Side-chain swaps in a nanobody against a bacterial DUF6922 protein

The target was a bacterial DUF6922 domain-containing protein, or possibly one domain of it: MAKVKIPKKMKWLFWSYDINSLDLKEDKDYIISQVLNYGTWEDLKWLFKVYSEEEIKKIIKNPQRGLWFKKVLNFWTTIFNIQLKKEIRDKAIFR

The starting binder was this nanobody, numbered sequentially along its chain: EVKLVESGGGLVQPGGSLRLSCAASGSKVNLIITGWYRQTPGKQRDLVADILGDIATRYGDSVKGRFTISRDNTKNTVYLQMNSLKPEDTAVYYCYGIKFGKDEYWGQGTQVTVSS

Folding the sequences together gives this model.
């Protein structure tokens, strides 16, 4: 399989990984979560071209435990008109 | 496929105002980011303003406080209100948009000329 190219200037978003080893399909949840939480406007534009609306909404609807800034999660649920149960939202937010 | 059509450009005196419109048409128009870039001869396109959904806006430094971007989702139209125009604002203004899973869409451009 050809590896999917993540722009080099986005390397800092994935500080725990070798960017060349990330796979857009296998690591989708992580990539989407990191760009939505930490990305610049240009990083978001890249993300939106690479992933479908449904793929991005799925990650926001099922936010990974402890990965999200409160304001960021509130922003994206507003943008996509997503309702999260309180317990799901509270578990996703950084302590 | 999405098609973007700009209107509202023209000749205006310094200090004047113009309102640019960009109508999006085509099957299933759902643009997550829409906005405007401008280009002067011999230079690259510069960000003027863009809007994420209809909530978050971004402006180029040279137009902050003078230009306002807005979006009417019912008409699939984005607007650029340009006030206090200066000769330096003379450019071709391009509408653009991002649809999920696609490369950027661009309009053909509309000329804005600010001159005495």
């Amino acid at each position: 399989m050809a590896k999917v190219k993540i722009p080099k200037k986005m390397k800092w978003l994935f500080w725990s990984y070798d960017i060349n080893s990330l796979d857009l399909k296998e690591d989708k949840d992580y990539i989407i979560s990191q760009v939505l939480n930490y990305g610049t406007w240009e990083d978001l534009k890249w993300l939106f071209k690479v992933y479908s609306e449904e793929e991005i909404k799925k990650i926001i609807k099922n936010p990974q435990r402890g990965l999200w800034f409160k304001k960021v999660l509130n922003f994206w649920t507003t943008i996509f008109n997503i309702q999260l149960k309180k317990e799901i939202r509270d578990k996703a937010i950084f302590r | 496929e999405v098609k973007l059509v700009e209107s509202g450009g023209g000749l205006v005196q310094p200090g004047g105002s113009l309102r640019l419109s960009c109508a999006a048409s085509g099957s299933k128009v759902n643009l997550i980011i829409t906005g405007w870039y401008r280009q002067t001869p011999g230079k690259q396109r510069d960000l003027v303003a863009d809007i994420l959904g209809d909530i978050a806006t971004r402006y180029g430094d040279s137009v902050k406080g003078r230009f306002t971007i807005s979006r009417d989702n019912t008409k699939n139209t984005v607007y650029l209100q340009m006030n206090s125009l200066k000769p330096e604002d003379t450019a071709v203004y391009y509408c653009y948009g991002i649809k999920f899973g696609k490369d950027e869409y661009w309009g053909q451009g509309t000329q804005v000329t600010v001159s005495s």

Every structure and every change in binding described here was predicted by computation, and none was measured.

The first variant put asparagine in place of Lys28, in the binder's CDR1 loop, and scored above the starting design. Neither side chain made a lasting contact with the target, and a hydrogen bond from binder Asn30 to target Glu53 was lost, so the contacts did not explain the gain. Asn28 was carried forward.

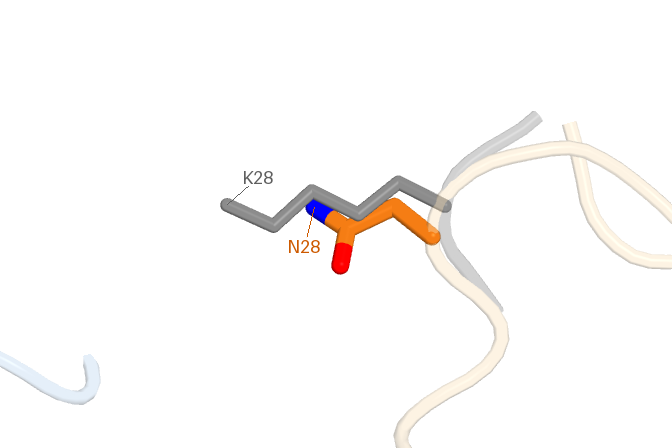
Asparagine (orange) in place of binder Lys28 (gray), with no target residue, otherwise blue in close-ups, near enough to draw. These views use one predicted model apiece and draw its polar contacts as dashes; the discussion ignores those that don't recur across predictions.

Leucine in place of Gly101, in CDR3, was strongly disfavored by the calculation relative to the best design so far. The glycine's backbone had formed a hydrogen bond with the backbone of target Phe48, but with leucine the nanobody could not be placed reliably on the target. Glycine lets two main chains approach closely and allows bends that other residues resist, and either property may have mattered here. Gly101 stayed.

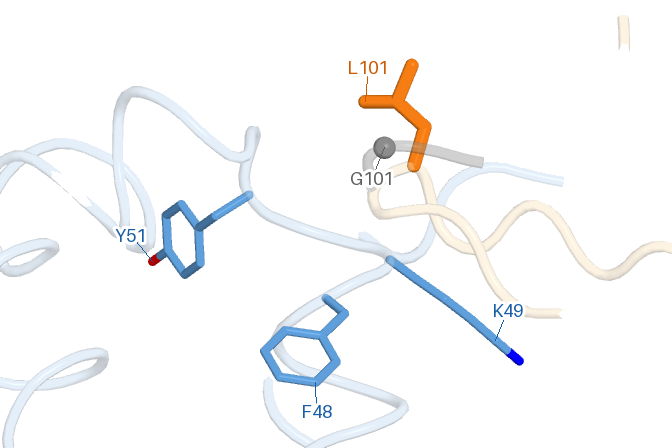
Leucine in place of binder Gly101, laid onto the earlier pose beside target Phe48, Lys49 and Tyr51.

Serine in place of Ala56, in CDR2, was predicted to be very damaging and was dropped. Alanine's methyl group had rested against target Phe75, whereas the serine variant yielded no trustworthy model of the complex. Serine adds only a hydroxyl, but burying that group beside an aromatic ring, without a good hydrogen-bond partner, may have been costly.

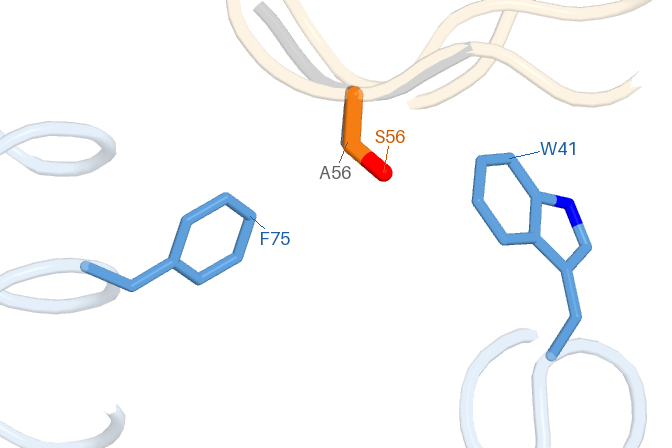
Serine in place of binder Ala56, superimposed on the earlier pose with target Trp41 and Phe75.

Asparagine in place of Arg58, also in CDR2, was predicted to stabilize the complex. Arginine had lain against target Trp41 and formed a salt bridge with target Glu42, but it also brought its positive charge close to that of target Lys45. Asparagine kept the tryptophan contact and shed both charge interactions. Elsewhere, binder Ile98 gained a contact with target Phe48, and binder Gly101 a backbone hydrogen bond with target Tyr51. Relief from repulsion, along with a better seated CDR3, plausibly outweighed the lost salt bridge. Asn58 joined Asn28 in the best design so far.

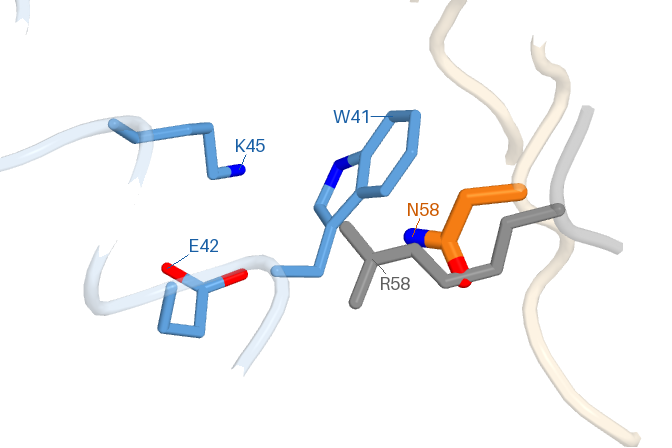
Asparagine in place of binder Arg58, with target Trp41, Glu42 and Lys45.

The next variant combined phenylalanine in place of Ile55, in CDR2, with arginine in place of Phe100, in CDR3, and scored far below the best design so far. Ile55 had touched target Ile79, while Phe100 had nestled among target Phe48, Ser52, Glu53, Ile56 and Phe80. No dependable binding arrangement emerged for the variant. A charge in that largely hydrophobic pocket was a reasonable suspect, although this variant could not separate the two swaps. Neither was kept.

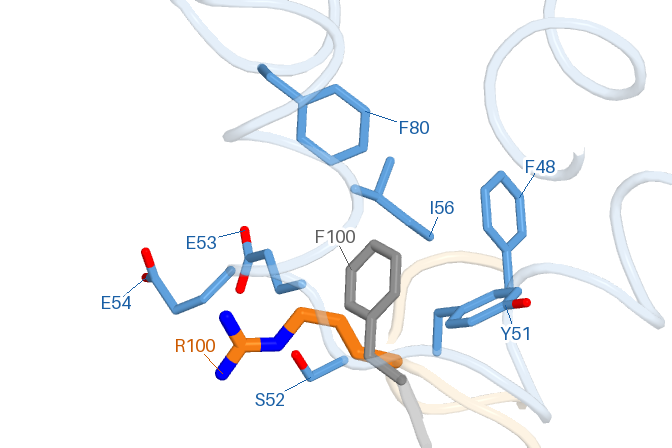
Arginine in place of binder Phe100, laid onto the earlier pose among target residues including Phe48, Glu53, Ile56 and Phe80.

Tyrosine in place of Ile55, on its own, was predicted to be tolerated, with essentially no change. Like isoleucine, it leaned on target Ile79, although binder Leu52 lost its own contact with that residue. The position evidently had room for an aromatic ring, which pointed further suspicion at Arg100 in the previous variant. With nothing gained, Ile55 remained.

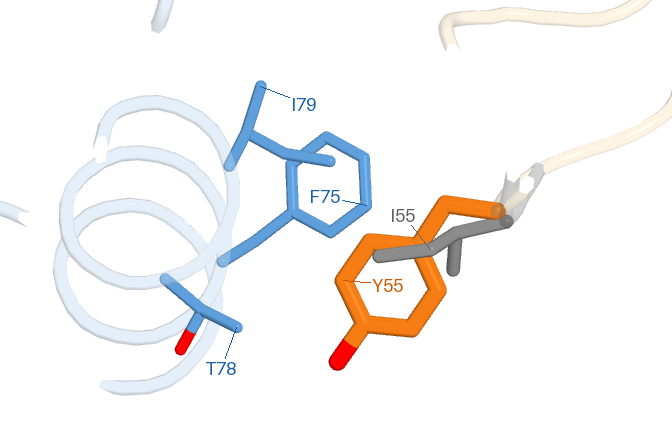
Tyrosine in place of binder Ile55, with target Phe75, Thr78 and Ile79.

Glycine in place of Asn30, in CDR1, was expected neither to help nor to hurt. In the best design so far, Asn30 again formed its hydrogen bond to target Glu53, and glycine offered no persistent contact to replace it. That bond seemed to be worth little, as is common when water can satisfy the same polar groups. The swap was not adopted.

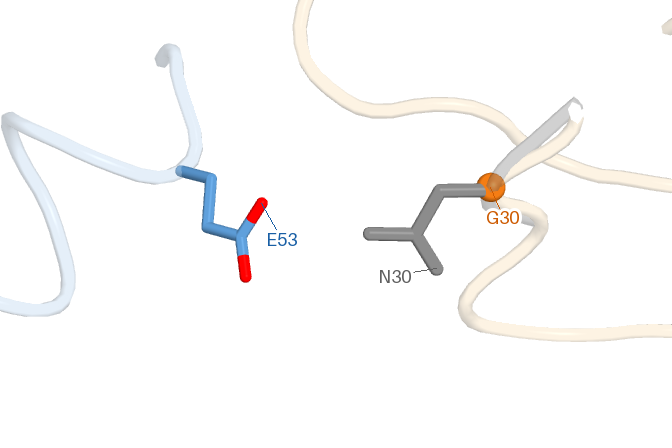
Glycine in place of binder Asn30, with target Glu53.

Serine in place of Asp50, in CDR2, together with valine in place of Phe100, was predicted to destabilize the complex severely. Asp50 had pressed against target Trp41, hydrogen-bonded to it and formed a salt bridge with target Lys45, while Phe100 had occupied the pocket by target Phe48 and Phe80. The variant's position on the target was left uncertain. Serine lacks the charge for a salt bridge, and valine fills much less space than phenylalanine, so either swap or both could have been responsible. Both were discarded.

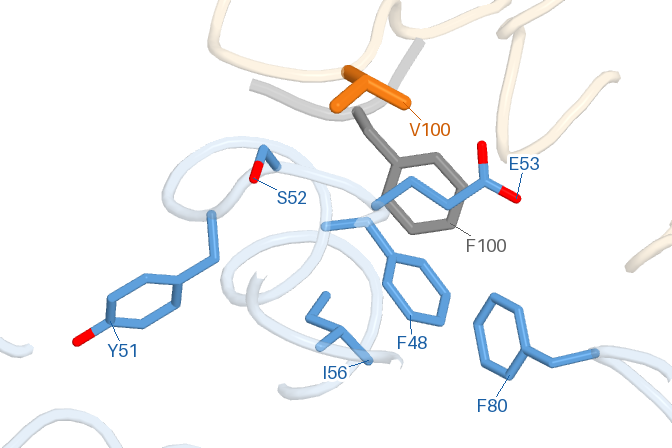
Valine in place of binder Phe100, superimposed on the earlier pose among target residues including Phe48, Ile56 and Phe80.

Glutamate in place of Asp103, in CDR3, scored about level with the best design so far. Both side chains only grazed target Lys49. Extending the same negative charge by one carbon produced no firmer contact, and Asp103 was retained.

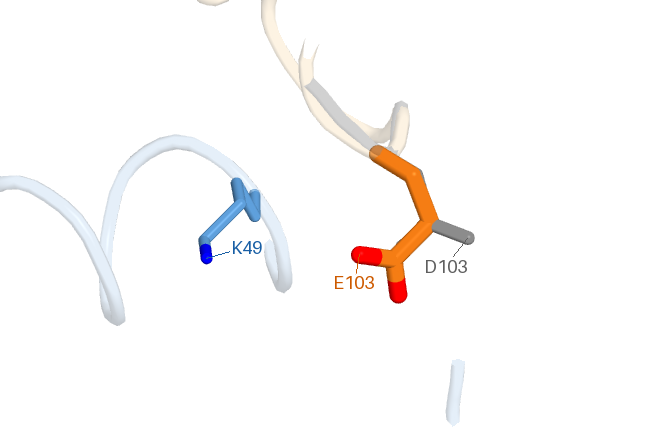
Glutamate in place of binder Asp103, with target Lys49.

Lysine in place of Phe100 was expected to hurt badly. The swap removed the ring that had sat among target Phe48, Ser52, Glu53, Ile56 and Phe80, and the calculation found no convincing way to seat the binder. Here a change at position 100 was enough by itself. Although target Glu53 might have seemed a partner for a positive charge, the pocket apparently needed a large hydrophobic group, a reading that also fit the arginine and valine variants. Phe100 stayed.

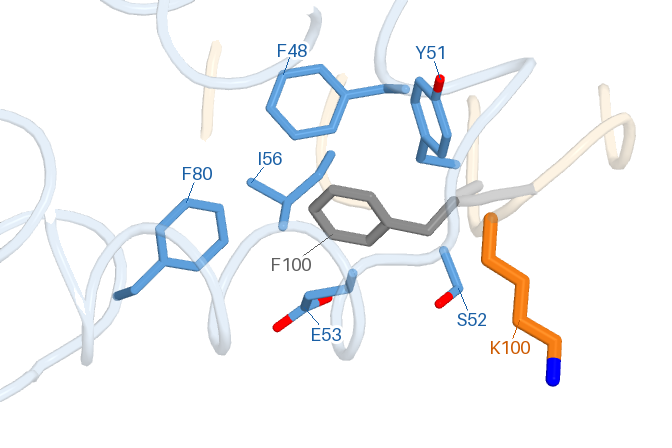
Lysine in place of binder Phe100, with target Phe48, Tyr51, Ser52, Glu53, Ile56 and Phe80.

Threonine in place of Asn58 was disfavored by the calculation. Asparagine had lain against target Trp41, which threonine only brushed. Both are neutral, so removing arginine's charge was probably not the whole story at this CDR2 position. The side chain also seemed to need enough reach to meet the tryptophan, and the shorter, branched threonine supplied less. Asn58 was kept.

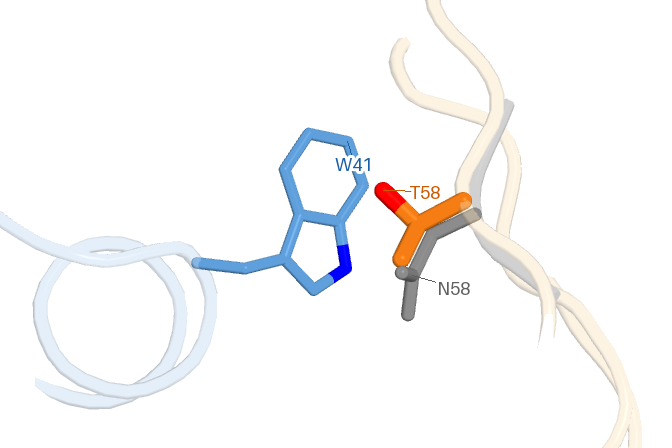
Threonine in place of binder Asn58, with target Trp41.

Tryptophan in place of Ile33, in CDR1, paired with valine in place of Leu52, in CDR2, was predicted to be highly damaging. Tryptophan preserved isoleucine's contacts with target Lys45 and Phe48 and added target Trp41 and Leu44. Valine retained leucine's contacts with target Trp41 and Ile79 but no longer reached Phe48 or Trp76, and binder Ala56 came away from target Trp41. The smaller residue may have left a gap, or the larger one may have wedged the surfaces apart. In either case the added contacts did not signal a better fit, and the pair was set aside.

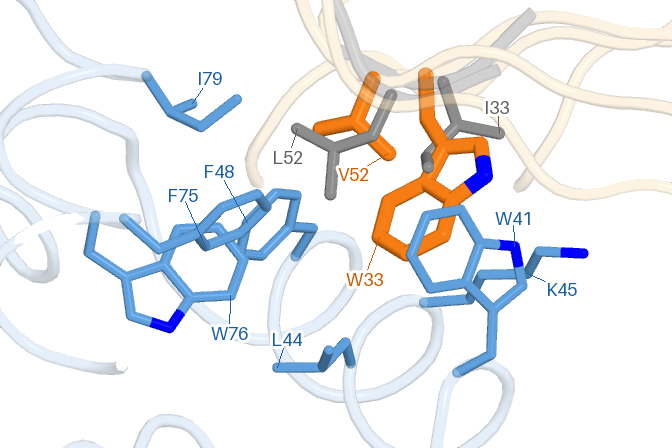
Tryptophan in place of binder Ile33 and valine in place of binder Leu52, with target residues including Trp41, Leu44, Lys45, Phe48, Trp76 and Ile79.

Threonine in place of Ile33, with leucine in place of Tyr96 in CDR3, scored far below the best design so far. Ile33 had rested on target Lys45 and Phe48, and Tyr96 had hydrogen-bonded to the same lysine. The variant gave no reliable complex to inspect. Threonine is smaller and more polar than isoleucine, and leucine's side chain cannot form a hydrogen bond, so the damage could have come from either. Neither was carried forward.

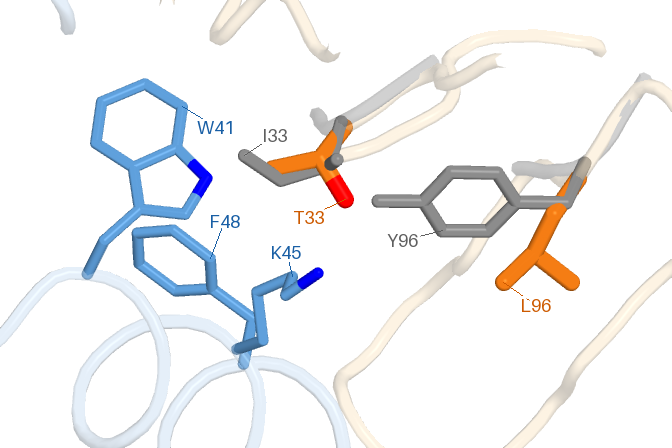
Threonine in place of binder Ile33 and leucine in place of binder Tyr96, laid onto the earlier pose with target Trp41, Lys45 and Phe48.

Asparagine in place of Asp50 was predicted to destabilize the complex greatly. Aspartate had engaged both Trp41 and Lys45 of the target, and without it the binder's placement became doubtful. Asparagine is nearly the same size and can still form hydrogen bonds, but it is uncharged. The likeliest inference was that this site depended on the carboxylate, which could pair with the lysine while accepting a hydrogen bond from the tryptophan. Asp50 remained.

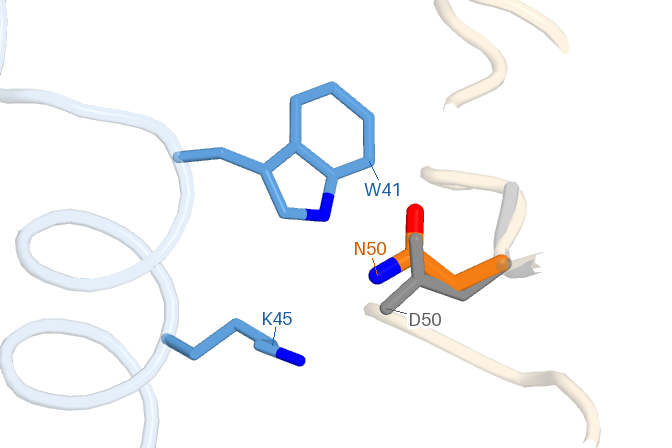
Asparagine in place of binder Asp50, superimposed on the earlier pose with target Trp41 and Lys45.

Lysine in place of Gly53, in CDR2, along with histidine in place of Lys102, in CDR3, was predicted to be advantageous. Gly53 had made no consistent contact, whereas the new lysine hydrogen-bonded to the backbone of target Ile79. Lys102 had shared a backbone hydrogen bond with target Lys49, which histidine only skimmed. Binder Asp50 also ended up near the like charge of target Glu42. The new bond to Ile79 may have outweighed these apparent costs, but neither swap was tried alone, so neither could take the credit. Both entered the best design so far.

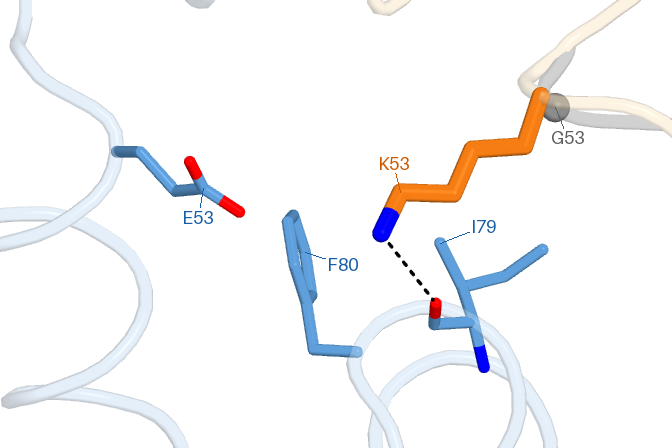
Lysine in place of binder Gly53, with target Glu53, Ile79 and Phe80.

Methionine in place of Ile33 was predicted to be tolerated, without a clear gain or loss. It maintained the contact with target Phe48 and traded target Lys45 for Trp41, while binder Ile32 picked up a contact with target Phe80. A flexible hydrophobic residue of similar size appeared to serve as well as isoleucine, and the swap was not taken up.

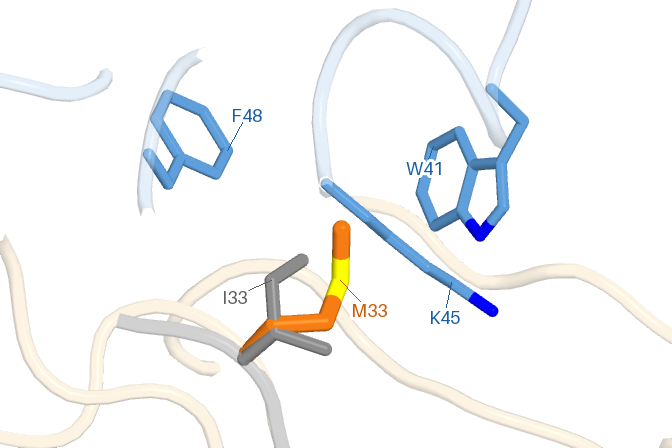
Methionine in place of binder Ile33, with target Trp41, Lys45 and Phe48.

The best design overall carried asparagine in place of both Lys28 and Arg58, lysine in place of Gly53 and histidine in place of Lys102. It scored far above the starting nanobody, and its interface was modelled with confidence.

Its sequence was: EVKLVESGGGLVQPGGSLRLSCAASGSNVNLIITGWYRQTPGKQRDLVADILKDIATNYGDSVKGRFTISRDNTKNTVYLQMNSLKPEDTAVYYCYGIKFGHDEYWGQGTQVTVSS

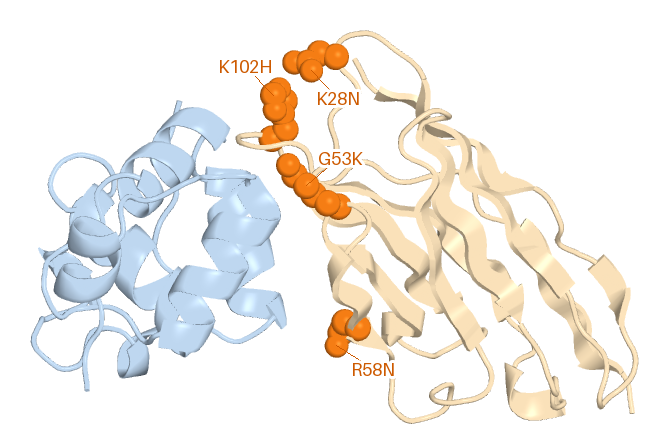
The whole final complex, with the target in pale blue, the binder in pale orange and the side chains that differ from the start as orange spheres.

Against this target, the predictions favored a binder that covered the hydrophobic surface around Trp41, Phe48, Phe75, Trp76, Ile79 and Phe80 while supplying polar partners for Lys45. Single swaps gave the clearest support for four binder positions: a large hydrophobic ring at 100, glycine at 101 where the backbones met, a negatively charged aspartate at 50, and a small nonpolar alanine at 56. At binder position 58, they favored a neutral side chain able to reach target Trp41, with asparagine ahead of arginine and threonine.

Medium-sized hydrophobic residues seemed to suit binder positions 33 and 52, although much of that evidence came from paired swaps. The calculation also preferred Lys53 and His102 as a pair, and Asn28 for reasons the contacts did not reveal. Binder positions 30, 55 and 103 each accepted a substitution without benefit. The predictions argued against putting a positive charge at 100, adding bulk at 101, neutralizing 50 or making 56 polar. They also warned against the combinations that enlarged 33 while shortening 52, or made 33 polar while removing the tyrosine at 96.